The target is the bacterial protein SseB: MADILPVQEVMIEQGSALLLSVPENKPDAVLDALTGVFKQHKPVRRAFWVMAAEKNNTVPDEPVLLIVLELNEEQEVDTVIRQAAEAAMEHLADGEHIDFCLLNPDENDGLTHFLTQHTQAFYQRRLGGWLRNAIPVTEA

The starting nanobody, numbered sequentially like the target, is: EVQLVESGGGLVQAGESLRLSCAASGSRYFMRESGWYRQPPGKQREGVAAIIYYPDEEYAESVKGRFAISKANAKNTVYLQMNSLRPEDTAVYYCKVRRFGRDYWGQGTQVTVSS

Predicted complex (target, then binder):
Amino acid sequence: MADILPVQEVMIEQGSALLLSVPENKPDAVLDALTGVFKQHKPVRRAFWVMAAEKNNTVPDEPVLLIVLELNEEQEVDTVIRQAAEAAMEHLADGEHIDFCLLNPDENDGLTHFLTQHTQAFYQRRLGGWLRNAIPVTEA
Amino acid sequence: EVQLVESGGGLVQAGESLRLSCAASGSRYFMRESGWYRQPPGKQREGVAAIIYYPDEEYAESVKGRFAISKANAKNTVYLQMNSLRPEDTAVYYCKVRRFGRDYWGQGTQVTVSS
């Protein structure tokens, strides 16, 4: 993508707004570490990344790396986030922050709409391993 | 903005337990860094327990073994379980959470421990 949209404003829950951006320079080291964790947790279906700051009526805050998870099992959330945060910390510089949240299933939610319409998940769980074992996989 | 609703404070006798709760608005945002602070009468506010870079936990020396911090991410809520309470634990207890690089504070809940 040659052209990264500047900061986009989206509305989320009651009266809250986020300022979102997807910078050209992806945080590949962090995303790769997170992918390694998510592969070990079947309930994780998709994961998205975005730089986000909460909007207020004053000077905007510095954006943080926000990881948004589609996850099917509530009891797994704490374990997944714990391991993900631990893995990500090895790749964050001093002063850099990472946050996590669950993907809101409401397609009208501003964050969900932005992520599903204007970005691609950096992690998506594929069909089970029986297909890979029976037929050679040519995908990366 | 994030709003924090604290509950669970009150008057108890020494040796009893209380559980404080701090619920943040919006059920889909996790309070990855969160903690409890307290202000005893006539003293400065001090840290009590924190979850820092989830799942790491830190405790003030005076409460180790007696207090436990925990979270329920699906409810966007942080708890402080306070066991074996002492009169010295009497204070206004405050919840703090960090979300999108910004700190938010609750209004405080009074805990009073009588001898």

Every structure and outcome here is a computed prediction, and none comes from measurement.

Q: Binder F30 rests on target V77, I81 and F100 through L102, while binder F100 touches target L18, E54 and L66. What does F30→S + F100→K do?

A: Predicted binding is greatly reduced, and the starting design remains the current lead. The variant cannot be placed reliably on the target. Replacing two rings with polar groups probably sacrifices hydrophobic packing, though either change could be responsible.

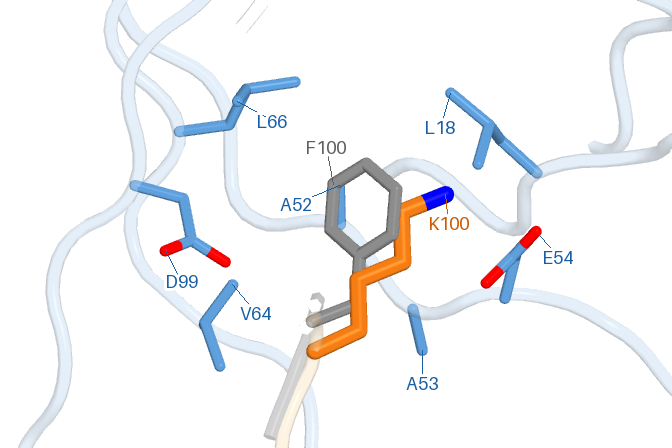
F100→K is overlaid on the earlier pose near target L18, E54 and L66, with the old side chain gray, the new one orange and target residues blue. Each close-up shows one of several predicted models, with close polar atoms joined by dashes; some don't hold up in repeat predictions, and the text doesn't count them.

Q: Binder Y29 touches target I12 and C101, and binder Y54 touches target R82. How does Y29→L + Y54→H fare?

A: Predicted binding is essentially unchanged, so neither change is kept. Neither new residue holds a steady contact, although binder S27 gains a backbone hydrogen bond to target E13. The tyrosines may contribute little in this pose.

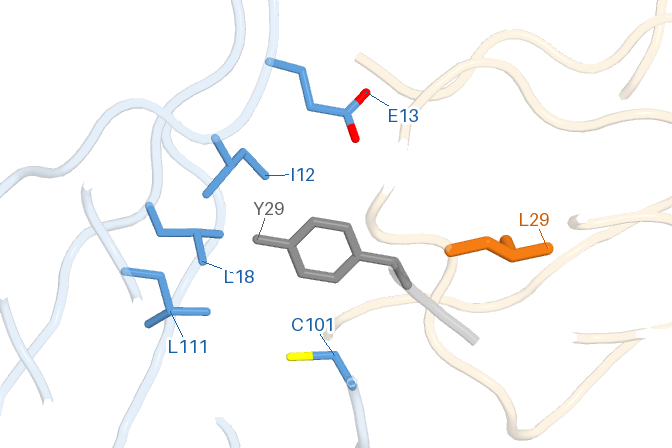
Y29→L is shown with target I12, E13 and C101.

Q: Binder F30 and R32 both lean on target F100. What about F30→S + R32→W?

A: The pair is predicted to be harmless, and the current lead stays. Serine only grazes target F100, while tryptophan packs against it. Unless tryptophan is compensating, binder F30 is dispensable, which points to F100→K as the first variant's problem.

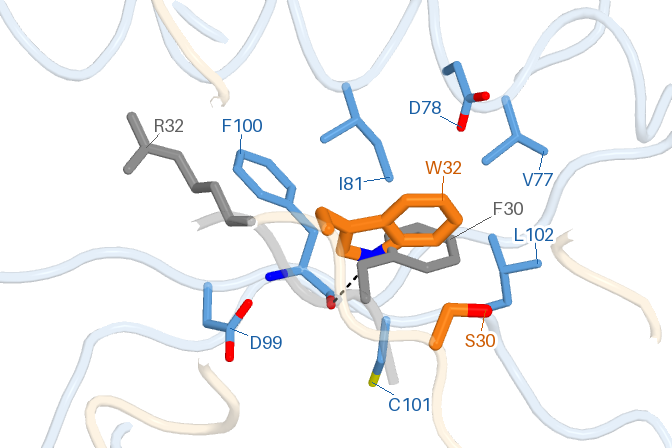
F30→S + R32→W is shown with target I81, F100 and L102.

Q: Binder R28 touches target N104 and forms a salt bridge with D109, while binder Y29 meets target I12 and C101. What follows from R28→I + Y29→W?

A: Predicted affinity is about the same, and the variant is set aside. Isoleucine reaches target L102, and tryptophan retains only target I12. The salt bridge appears replaceable.

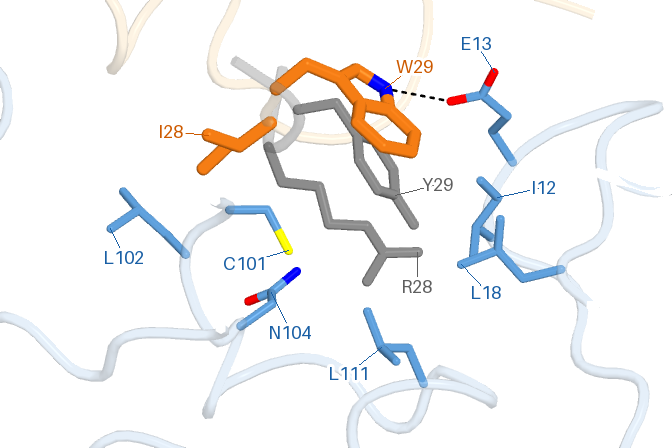
R28→I + Y29→W is shown with target I12, L102 and N104.

Q: Binder Y29 still lies on target I12 and C101, and binder P55 on target R82. What happens with Y29→F + P55→V?

A: The modelled interaction gets stronger, making this the current lead. Phenylalanine adds target L18 and L66 to the old contacts, and valine adds target E86. Binder Y53 and Y54 gain hydrogen bonds to target H97 and D99, respectively. A ring without its hydroxyl may settle better into the hydrophobic patch, but replacing proline could also help.

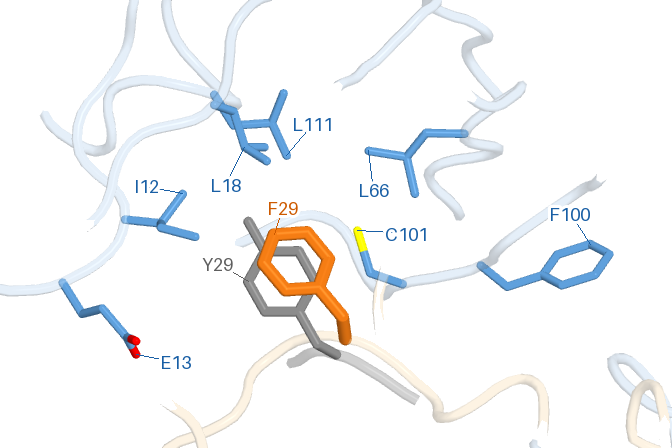
Y29→F is shown with target I12, L18, L66 and C101.

Q: Binder F29 now occupies that patch, and binder F30 covers target V77, I81 and F100 through L102. What does F29→W + F30→N bring?

A: Predicted affinity is lower, and the variant is dropped. Tryptophan finds no lasting contact, while asparagine hydrogen-bonds to target D99 and the target F100 backbone. Tryptophan at 29 and a polar residue at 30 were each tolerated earlier, so the cost may lie in losing packing at both positions together.

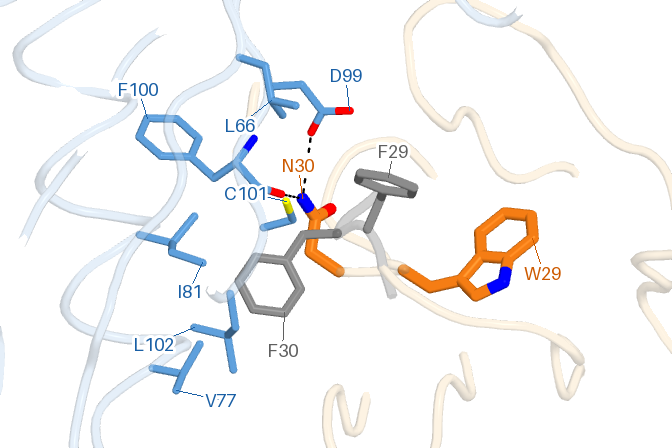
F29→W + F30→N is shown with target L66, D99 and F100.

Q: Binder R28 pairs with target D109 and touches L111, while binder F30 spans target V77, I81 and F100 through L102. How does R28→I + F30→I compare?

A: The modelled interaction holds level, and the current lead stands. Binder I28 touches target C101 and forms a backbone hydrogen bond with L102. Binder I30 retains target I81 and F100, including a backbone bond to the latter. Backbone pairing may offset the lost side-chain contacts.

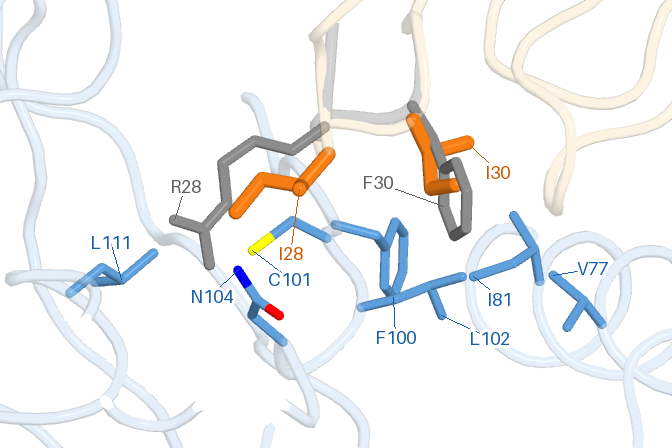
R28→I + F30→I is shown with target I81, F100, C101 and L102.

Q: Binder Y54 now packs against target I81, A85 and F100, hydrogen-bonding to D99 and the F100 backbone. Binder V55 touches target R82 and E86. What comes of Y54→K + V55→M?

A: The pair is predicted to be very harmful and is discarded. Lysine merely brushes target M89, and methionine lies on target A85. A flexible, charged chain probably cannot replace a ring wedged between helix and strand, though methionine may share the blame.

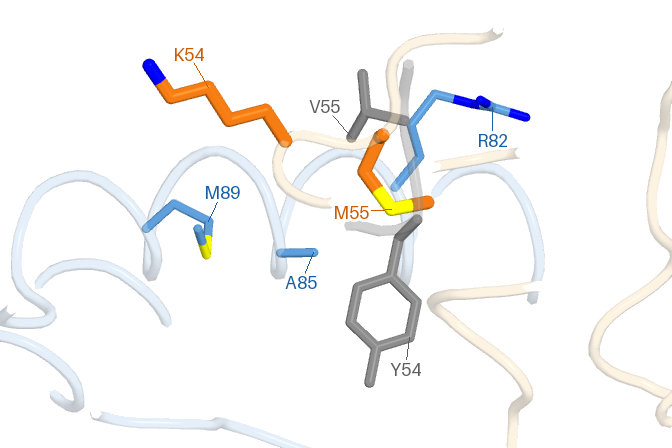
Y54→K + V55→M is shown near target R82, A85 and M89, with the old binder overlaid on the new pose.

Q: Binder F29 contacts target I12, L18, L66 and C101, and binder F100 contacts target L18, E54, V64 and D99. What about F29→Y + F100→L?

A: Predicted binding is about unchanged, so both phenylalanines stay. Tyrosine loses target L18, while leucine settles against target A52, A53 and D99, with a backbone hydrogen bond to D99. Binder position 100 may need hydrophobic character more than a ring.

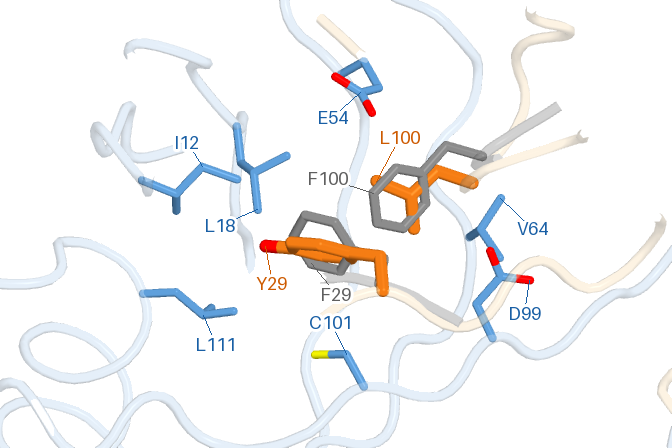
F29→Y + F100→L is shown with target I12, L18, E54 and D99.

Q: Binder R28 still reaches target D109 and L111, and binder F30 the surface around target I81 and F100. What does R28→G + F30→I do?

A: Predicted affinity is higher, and this becomes the current lead. Glycine pairs its backbone with target L102. Isoleucine contacts target I81, F100 and L102, keeping the backbone bond to F100. Only position 28 differs from the earlier R28→I + F30→I variant, so glycine accounts for the advantage over it, perhaps by letting the loop lie along the target strand with less strain.

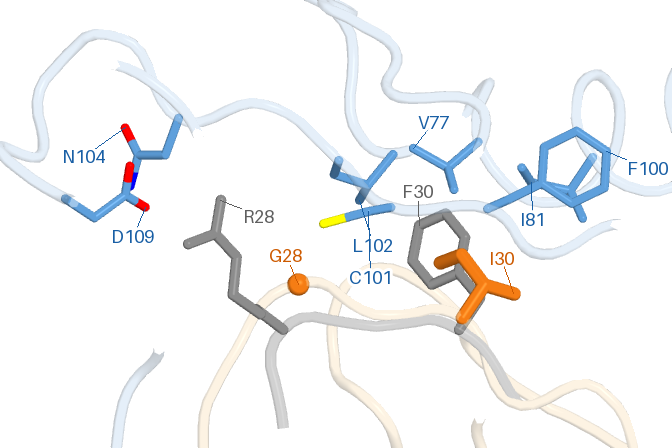
R28→G + F30→I is shown with target I81, F100, L102 and D109.

Q: Binder R32 hydrogen-bonds to target H97 and forms a salt bridge with D99, while binder G101 has no consistent partner. How does R32→S + G101→H fare?

A: Predicted binding is improved, and both changes enter the current lead. Serine scarcely reaches target D99, but histidine lies against target E62, V64 and H97 and hydrogen-bonds to the E62 backbone. Binder Y53 also gains contact with target A85. Filling unused space plausibly helps, although removing arginine may contribute.

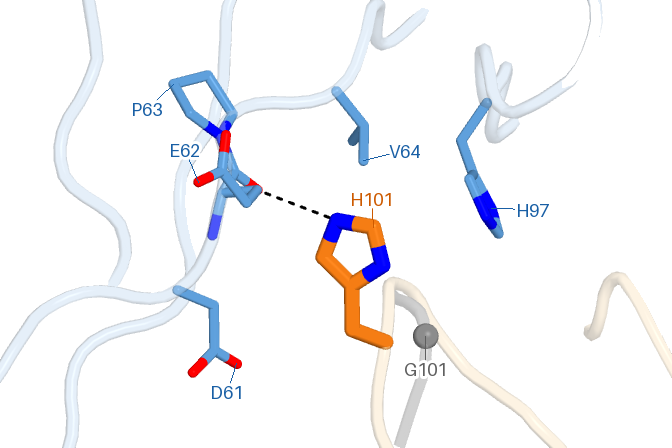
G101→H is shown with target E62, V64 and H97.

Q: Binder F29 sits among target I12, L18, L66 and C101. Binder R102 touches target E54 and N56 and pairs with D61. What happens with F29→S + R102→K?

A: The modelled interaction gets much weaker, so neither change survives. Serine only skims target D99 through C101, whereas lysine preserves the salt bridge to target D61. The likelier cause is serine, which is smaller and more polar than anything tolerated at binder position 29.

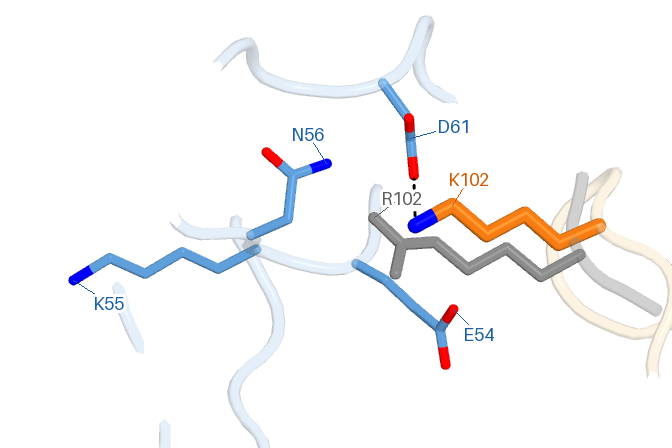
R102→K is shown with target E54, N56 and D61.

Q: Binder Y53 contacts target A85, M89, L92 and I98, hydrogen-bonding to the first two backbones. Binder H101 lies on target E62, V64 and H97. What about Y53→N + H101→L?

A: The pair is predicted to be harmless but is not adopted. Asparagine retains only target M89, while leucine keeps histidine's packing without its hydrogen bond. Occupying the space at binder position 101 may matter more than that bond.

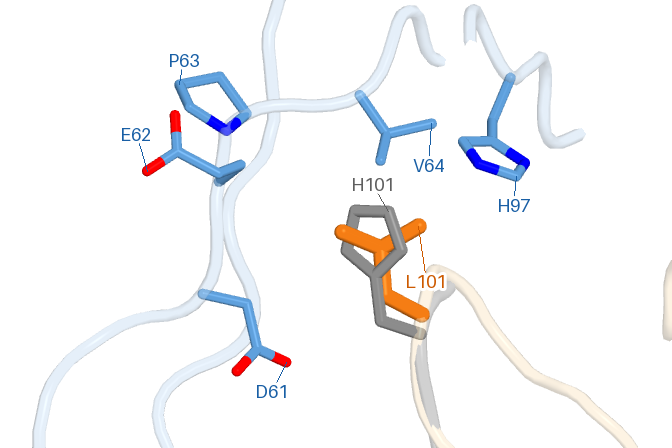
H101→L is shown with target E62, V64 and H97.

Q: Binder S27 lightly touches target I12 and C101. Binder Y54 rests on target I81, A85 and F100 and hydrogen-bonds to the I98 backbone. What does S27→P + Y54→L do?

A: Predicted affinity is far lower, and the current lead stays. Proline meets target I12 and L111, leucine keeps only target A85, and binder G28 loses its backbone bond to target L102. Losing the ring, stiffening the loop, or both could explain the drop.

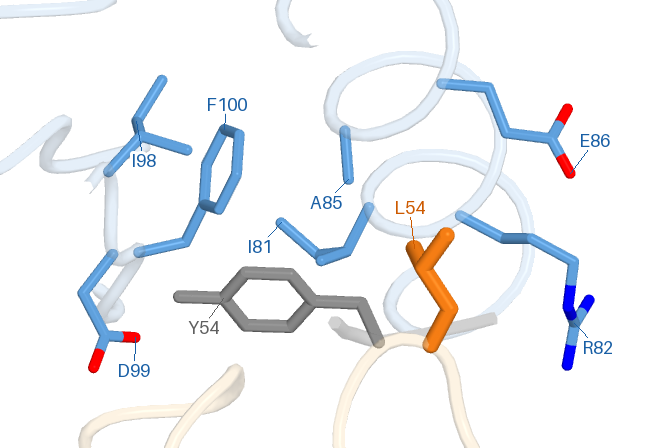
Y54→L is shown with target I81, A85, I98 and F100.

Q: Binder S32 just reaches target D99, and binder R102 engages target E54, N56 and D61. What follows from S32→N + R102→G?

A: Predicted binding hardly moves, and the variant is left behind. Asparagine hydrogen-bonds to target D99, while glycine makes no stable contact. The salt bridge to target D61 seems either minor or offset by the new contacts.

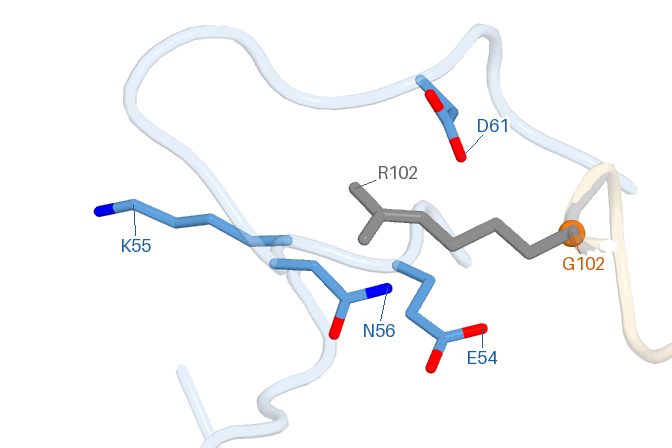
R102→G is shown with target E54, N56 and D61.

Q: Binder Y53 lies along target A85, M89, L92 and I98, and binder H101 against target E62, V64 and H97. How does Y53→I + H101→N compare?

A: Predicted binding is reduced, and the changes are dropped. Isoleucine touches only target M89, while asparagine keeps the bond to the target E62 backbone but loses the packing. Y53→N + H101→L shed the same contacts at 53 without a predicted penalty, suggesting that packing at 101 matters, though neither change is isolated.

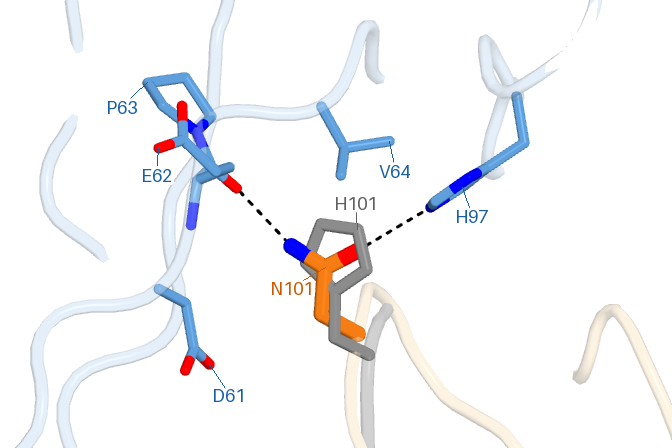
H101→N is shown with target E62, V64 and H97.

The best design carries R28→G + Y29→F + F30→I + R32→S + P55→V + G101→H, and its predicted binding is greatly improved over the start: EVQLVESGGGLVQAGESLRLSCAASGSGFIMSESGWYRQPPGKQREGVAAIIYYVDEEYAESVKGRFAISKANAKNTVYLQMNSLRPEDTAVYYCKVRRFHRDYWGQGTQVTVSS

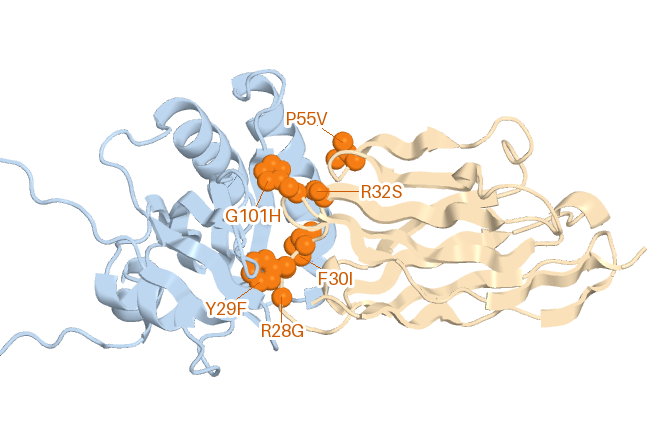
The whole final complex shows the target in pale blue, the binder in pale orange and the side chains that differ from the start as orange spheres.

Against SseB, the predictions favor hydrophobic packing around a backbone paired with the target strand at F100 to L102. In the binder's CDR1, that means glycine at 28, phenylalanine at 29 for the patch of target I12, L18, L66 and C101, and isoleucine at 30 alongside them. In CDR2, they favor tyrosine at 54, between helix and strand, with valine at 55. In CDR3, they favor phenylalanine or leucine at 100, and histidine or leucine at 101 to cover target V64 and H97.

The salt bridges from binder positions 28, 32 and 102 appear replaceable. Although the evidence comes from paired changes, the predictions argue against serine at 29, losing packing at 29 and 30 together, proline at 27, lysine or leucine at 54, lysine at 100, and asparagine at 101.